Designing a nanobody against an HPt domain-containing protein

The target was an HPt domain-containing protein from a Bacteroidales bacterium.

Target sequence: MIDRTTFTSMYENFDKEVIDEIIEIFIREYPTRIKELEKDIQAHDFDSLAKHAHSIKGVIANFYDEDARQIAFQLEKKGKSLDSSGLDEDLLLLKKACEHLMAELNEIRKNYR

Starting nanobody sequence: QVQLVESGGGSVQAGGSLRLSCAASGNISSIYAMGWFRQGPGKEREGVASIIISAGLTYYTDSVKGRFTISQDNAKNTIYLQMNSLKPEDTAMYFCAGAESDIFAVMDGDYWDYWGRGTQVTVSS

A model of the two together, with the target as the first chain:
């Protein structure tokens, strides 16, 4: 869930088109990012898992959704520690959190179109 | 794997201008955002400006907005910081940083993966 107070405070003085574009970039790239994580888990490629999880964690941070960010961070930590436990469950949680995040972003971006 | 090299620092009087450069080399395909941080005497390091490489989207902290401009030359794998209307408060070591994610306004150094050695900017009154 987006911290709406922090999001608004951070972005209130930006051109609306800029905020709309950072939202659009995330939504457009999201399916590819999830497929990469799925591939990493299936291949037991922990280096790629840590790298790709780190990357989506950073993108999520732009939107101040701490819950989604923490799930991505958990995947990153497991990749760095070569921990294969619960990766499918973590990815499912990340998908659900990001789907909720994108729904919130689509609502918010109406104010920036 | 990634090396960031800053240049263009120096001394200038208040009201003057400087242009910093940061050239990236190595495995640069892993860099999605670049930015500038600074650390003044006795202060914590703070973000200054950032750019998302693929989209050219820029962010500035309030203290430099309107005075500083970040830009990129992707053919040279280089970003610039044009600093105009410089103030003594801008005196700092300026660091180039790179991130493996599309970081925009999050100027928390923990999200930035690569760092240059820094270049000194000194603004005299």
């Amino acid at each position: 869930m987006i911290d709406r107070t922090t999001f608004t405070s951070m972005y209130e003085n930006f051109d609306k088109e800029v905020i709309d574009e950072i939202i659009e970039i995330f939504i457009r790239e999201y399916p590819t990012r999830i497929k990469e994580l799925e591939k990493d888990i299936q291949a037991h490629d922990f280096d790629s898992l840590a790298k790709h999880a780190h990357s989506i964690k950073g993108v999520i941070a732009n939107f101040y959704d701490e819950d989604a960010r923490q799930i991505a961070f958990q995947l990153e930590k497991k990749g760095k520690s070569l921990d294969s436990s619960g990766l499918d469950e973590d990815l499912l949680l990340l998908k659900k959190a990001c789907e909720h995040l994108m729904a919130e972003l689509n609502e918010i971006r109406k104010n920036y179109r | 794997q990634v090396q960031l090299v800053e240049s263009g620092g120096g001394s200038v009087q208040a009201g003057g201008s400087l242009r910093l450069s940061c050239a990236a080399s190595g495995n640069i395909s892993s860099i999605y955002a670049m930015g500038w941080f600074r650390q003044g005497p006795g202060k914590e390091r703070e973000g200054v400006a950032s750019i998302i490489i693929s989209a050219g989207l820029t962010y500035y902290t309030d203290s430099v907005k309107g005075r500083f401009t970040i830009s990129q030359d992707n053919a040279k794998n280089t970003i610039y910081l044009q600093m105009n209307s410089l103030k003594p408060e801008d005196t700092a070591m300026y660091f180039c940083a790179g991130a493996e994610s599309d970081i925009f306004a999050v100027m928390d150094g923990d999200y930035w993966d690569y760092w240059g050695r820094g270049t000194q900017v000194t603004v005299s009154s």

All structures and binding effects here were computed, not measured, and may be mistaken.

Round 1. The substitution N27F, in the nanobody's CDR1 loop, scored about level with the starting sequence. Neither the polar asparagine nor the aromatic phenylalanine kept up any contact with the target, so the added hydrophobic surface probably had nothing to act on. The starting sequence remained the working design.

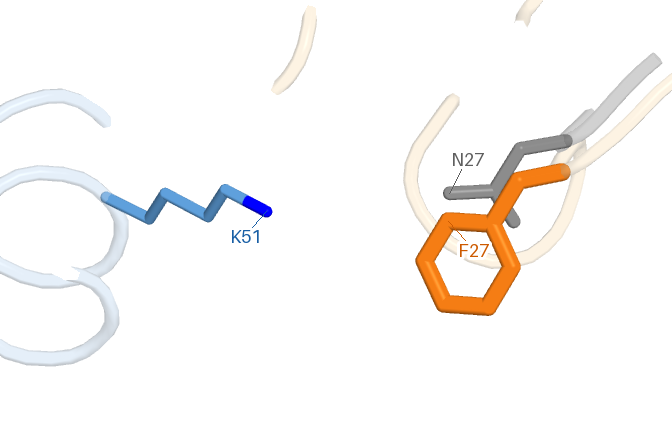
N27F is shown with target K51, with the old side chain in gray, the new one in orange and the target in blue. Each close-up shows one of several predicted models, with close polar atoms joined by dashes; a bond that most other predictions lack is treated as absent in the text.

Round 2. I103T, in CDR3, scored far below the working design. Isoleucine had rested against target G58, where the lack of a side chain leaves the helix surface open to a nonpolar partner. The smaller, more polar threonine only grazed target G58 and N62. Next door, binder F104 lost its contact with target Y11 and its backbone hydrogen bond to N62, suggesting that position 103 also helped seat the loop.

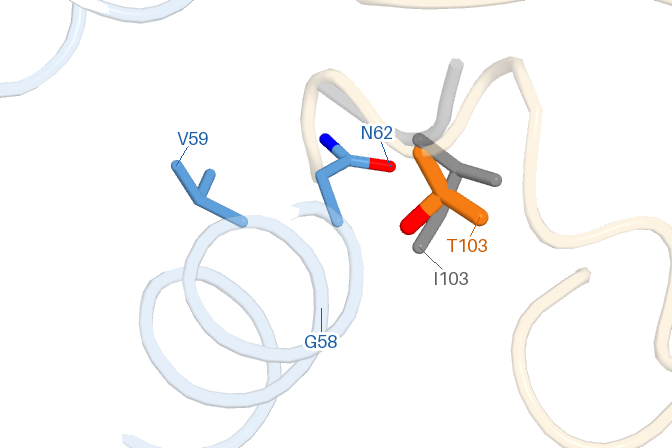
I103T is shown with target G58, V59 and N62.

Round 3. With Y111S, farther along CDR3, the nanobody scored below the working design. The tyrosine had lain across target G58, A61 and R69 and formed a hydrogen bond with R69. Serine kept a hydroxyl but apparently lacked the reach to use it, making no lasting contact. The backbone hydrogen bond between binder E100 and target S55 also disappeared.

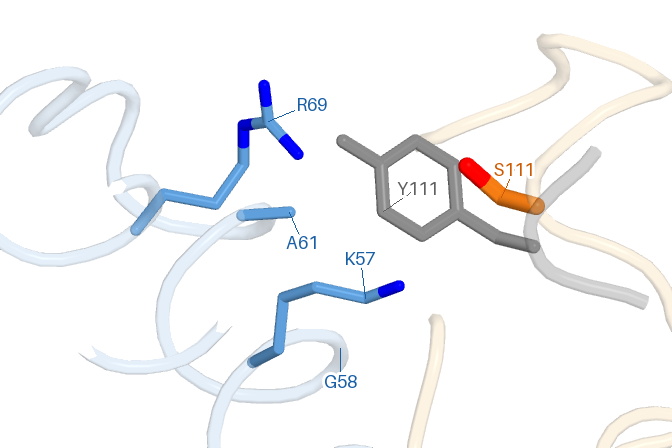
Y111S is shown with target K57, G58, A61 and R69.

Round 4. The CDR3 substitutions S101L and D102W together scored far below the working design. Serine had sat against target S55 and G58, while aspartate had made a salt bridge with target R33 and a backbone hydrogen bond to N62. The variant could not be placed reliably on the target, so its contacts offered no explanation. Crowding by the larger side chains was plausible, but neither could be blamed alone.

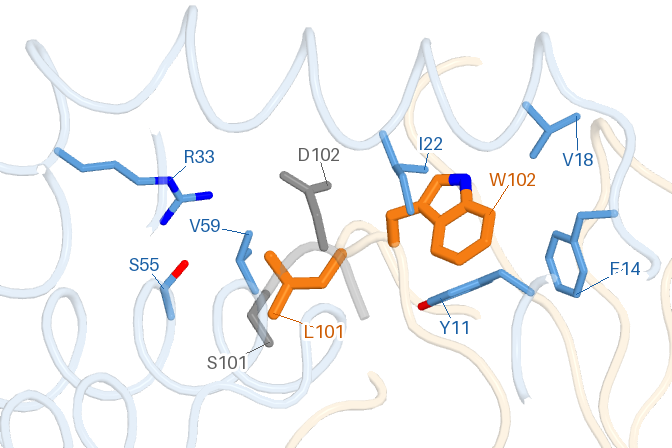
S101L and D102W are shown with target residues including I22, R33, S55 and V59.

Round 5. I52E, in CDR2, scored below the working design. Neither residue touched the target consistently, so the effect was probably indirect, perhaps through a shift in CDR3. There, binder S101 gained a hydrogen bond to the backbone of target H54, but binder E100 lost its bond to target S55 and binder D102 lost its salt bridge to target R33.

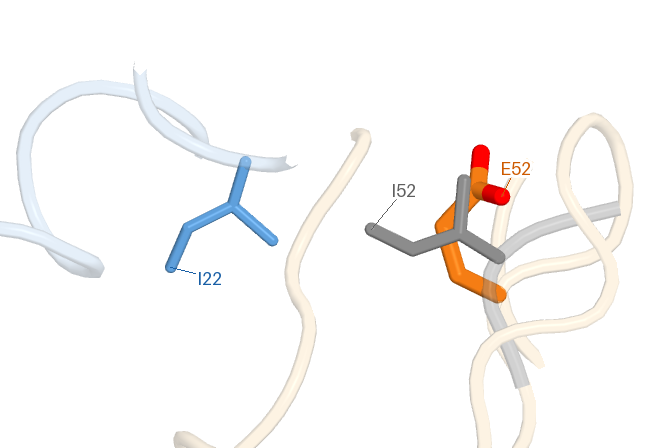
I52E is shown with target I22.

Round 6. A variant combining D102P and D110E, both in CDR3, scored above the working design. Aspartate 102 had paired with target R33, but it also lay near the like charge of target E29. Proline gave up the salt bridge, settled against nonpolar target I25 and V59, and kept the backbone hydrogen bond to N62. The new E110 merely brushed target H54, while binder Y111 gained contact with target K57 and lost its hydrogen bond to R69. Less repulsion, better packing and a stiffer loop may all have helped, though neither substitution was tested alone. Both were carried forward.

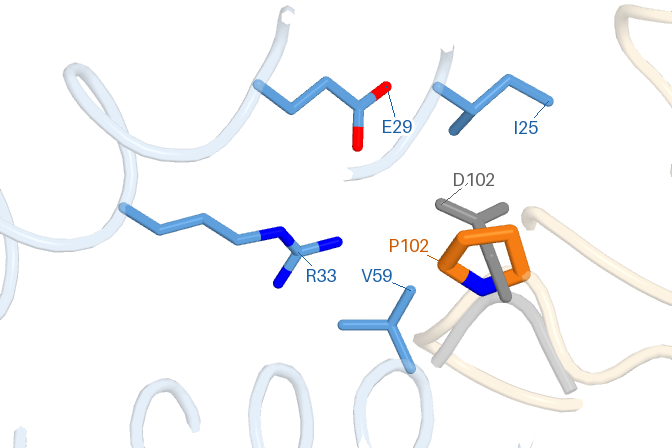
D102P is shown with target I25, E29, R33 and V59.

Round 7. S101A, in CDR3, scored on a par with the new working design. Alanine touched target S55 and G58 just as serine had, and binder Y111 regained its hydrogen bond to target R69. The serine hydroxyl therefore seemed dispensable, but with no clear gain, S101 stayed.

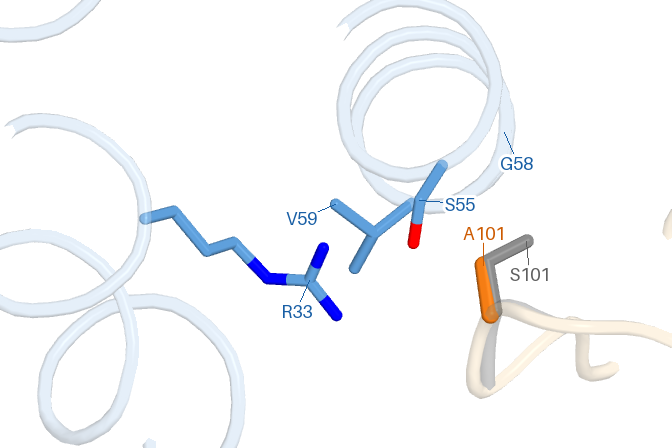
S101A is shown with target R33, S55, G58 and V59.

Round 8. At the same position, S101Y scored below the working design. Tyrosine retained the contacts with target S55 and G58, extended to H54 and V59, and formed a hydrogen bond with H54. However, binder E100 lost its backbone hydrogen bond to target S55. The ring may have won its extra contacts by pushing the neighboring backbone out of place.

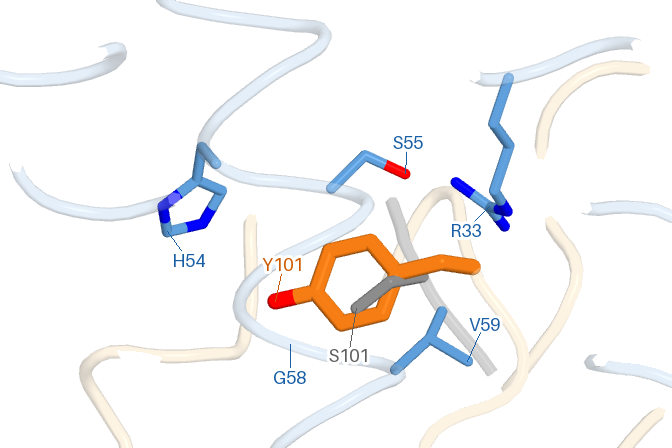
S101Y is shown with target R33, H54, S55, G58 and V59.

Round 9. S101T scored below the working design as well. Threonine still touched target S55 but met V59 in place of G58. Binder Y32 gained a hydrogen bond to target E29, while the bond between binder E100 and target S55 was again lost. Even one added methyl group, branching close to the backbone, seemed hard to accommodate.

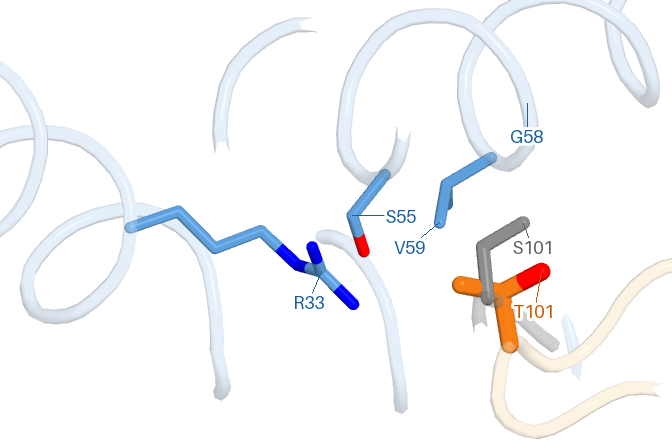
S101T is shown with target R33, S55, G58 and V59.

Round 10. The CDR3 substitution P102Y scored below the working design. Tyrosine preserved proline's contacts with target I25, V59 and N62 and added packing and a hydrogen bond at target E29. Binder Y111 also recovered its bond to target R69. These contacts did not explain the decline, although losing proline's restraint on the backbone was one possible cause.

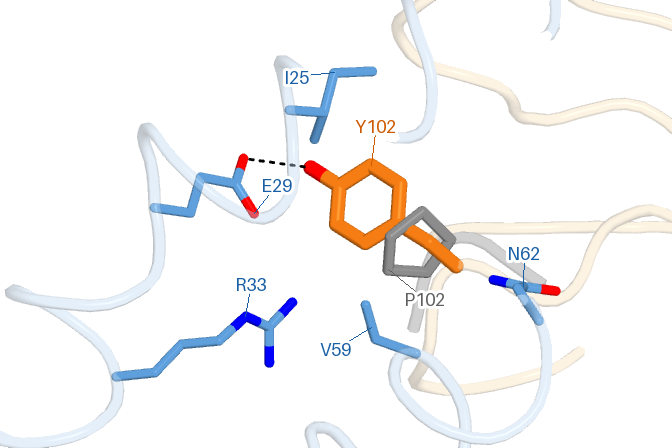
P102Y is shown with target I25, E29, R33, V59 and N62.

Round 11. With S101G, the nanobody scored far below the working design. Where serine had fitted against target S55 and G58, glycine made only glancing contact with R33, S55 and V59. A new backbone hydrogen bond between binder E110 and target H54 did not compensate. Since alanine had been tolerated, this CDR3 position probably needed a small side chain to fill the space or limit flexibility.

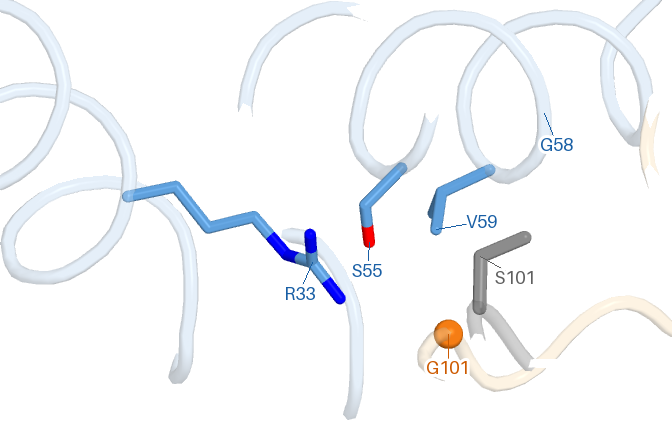
S101G is shown with target R33, S55, G58 and V59.

Round 12. In CDR2, Y59E scored far below the working design. Both tyrosine and glutamate lay against target F14, but a charged carboxylate is a poor replacement for an aromatic ring beside phenylalanine. The cost of shielding that charge from water may have driven the result. Binder A105 also lost contact with target M10.

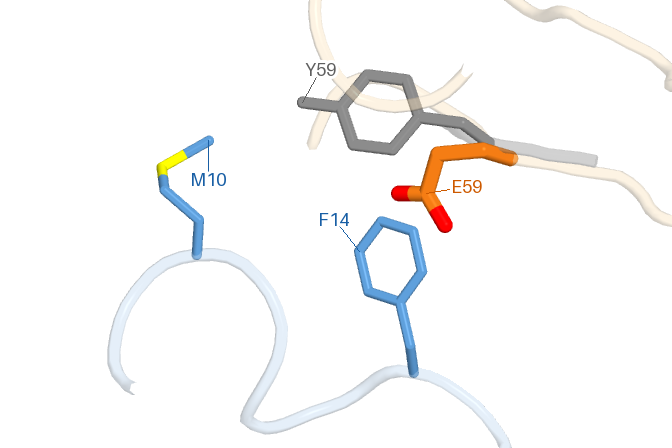
Y59E is shown with target M10 and F14.

Round 13. L57I, also in CDR2, scored below the working design. Isoleucine kept leucine's contacts with target V18 and E21 and added I22, and binder Y111 regained its hydrogen bond to target R69. Meanwhile, binder F104 lost contact with target V18. Moving the side chain's branch point may have disturbed how positions 57 and 104 shared this hydrophobic surface.

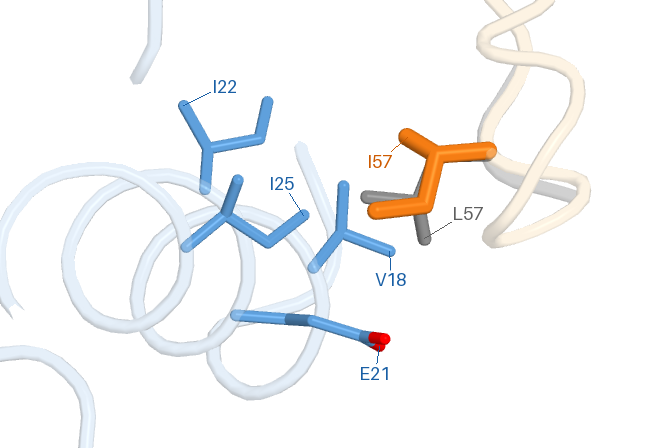
L57I is shown with target V18, E21, I22 and I25.

Round 14. A105V, in CDR3, scored far above the working design. By this stage alanine touched only target M10, whereas valine reached M10, Y11 and Y64. Its added methyl groups probably filled spare room among these methionine and aromatic side chains, and no contacts were lost elsewhere. V105 joined the working design.

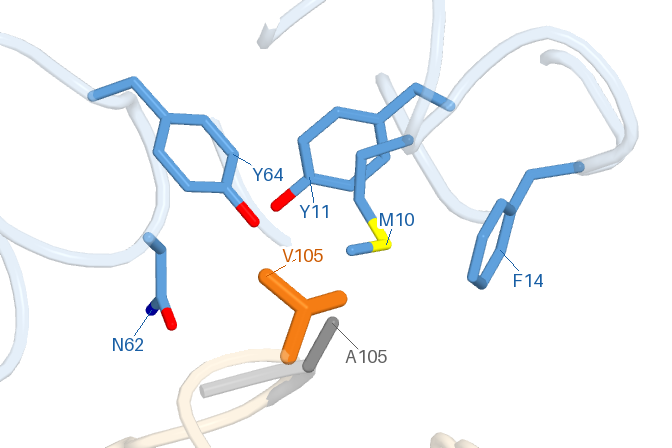
A105V is shown with target M10, Y11, F14, N62 and Y64.

Round 15. Together, A55S in CDR2 and V105F in CDR3 scored far below the working design. Binder A55 had touched target E21, but its serine replacement found no stable partner. Phenylalanine kept valine's contact with target Y11 but left M10 and Y64 for F14, V18 and I22, the surface that binder F104 had occupied from the start. Binder L57 lost contact with target E21, binder P102 with target I25, and binder E100 with target S55. An oversized ring may have displaced the loop, though the effects of the two substitutions could not be separated.

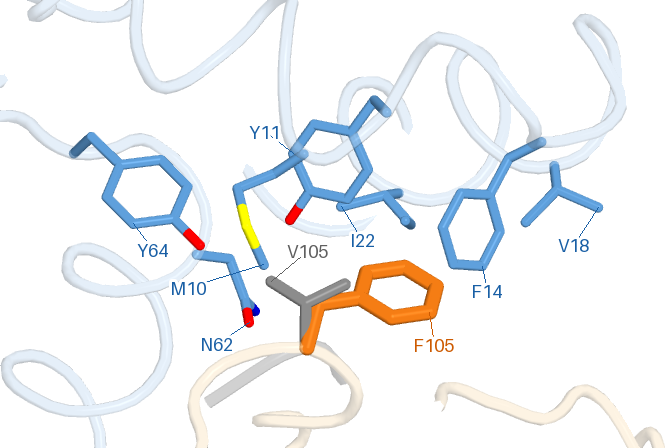
V105F is shown with target residues including M10, Y11, F14, V18, I22 and Y64.

Round 16. The CDR3 substitution I103L scored above the working design. Leucine covered target G58 as isoleucine had, and the new contacts appeared elsewhere. Binder E100 formed a salt bridge with target K51, binder V105 met target N62, and binder Y111 gained a backbone hydrogen bond to target H54. Branching farther from the backbone may have let the loop settle more closely. L103 was kept.

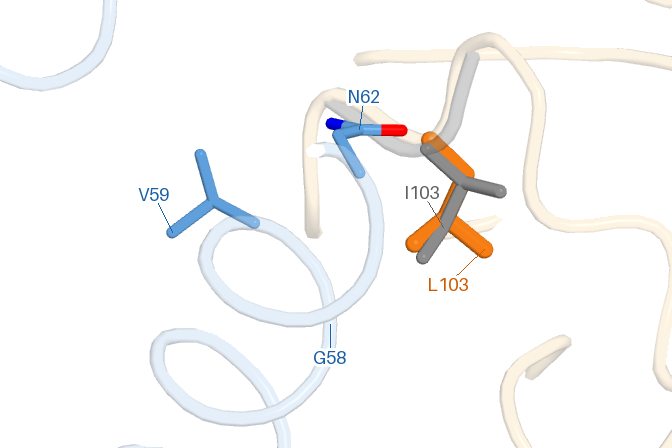
I103L is shown with target G58, V59 and N62.

The best design overall carried D102P, I103L, A105V and D110E. It scored far above the starting nanobody, and its interface was predicted with confidence.

Final sequence: QVQLVESGGGSVQAGGSLRLSCAASGNISSIYAMGWFRQGPGKEREGVASIIISAGLTYYTDSVKGRFTISQDNAKNTIYLQMNSLKPEDTAMYFCAGAESPLFVVMDGEYWDYWGRGTQVTVSS

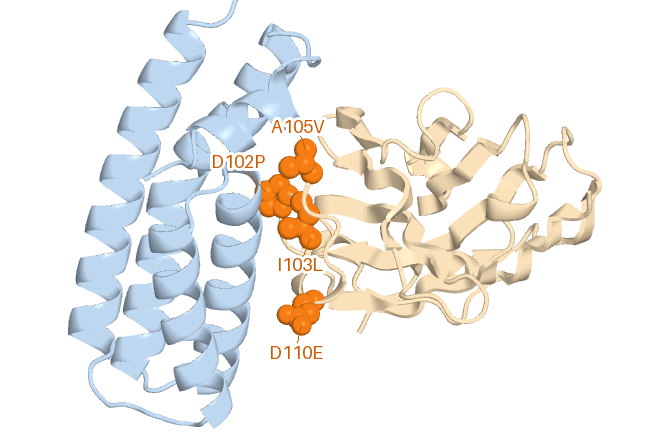
The final complex is shown with the target in pale blue, the binder in pale orange and the side chains that differ from the start as orange spheres.

The predictions favored a binder whose CDR3 carried most of the interface through closely fitted nonpolar side chains. These were proline at 102 against target I25 and V59, leucine at 103 over G58, phenylalanine at 104 among Y11, F14, V18 and I22, and valine at 105 against M10, Y11 and Y64. Backbone hydrogen bonds tied this stretch to target N62 and binder E100 to target S55. Position 101 did best with serine or alanine, and position 111 with a tyrosine spanning target K57, G58 and A61. In CDR2, the preferred residues were leucine at 57 beside target V18 and E21 and tyrosine at 59 beside target M10 and F14. Binder F104 was never varied, so its importance was inferred from contacts alone.

The predictions disfavored glycine or anything bulkier than serine among the residues tried at binder position 101, as well as tyrosine at 102, threonine at 103, serine at 111 and glutamate at 52 or 59. Tryptophan at 102 and phenylalanine at 105 were also suspect, although each was tried only in a pair. Overall, predicted binding favored side chains that suited the available space and preserved their neighbors' contacts over those that simply touched more of the target.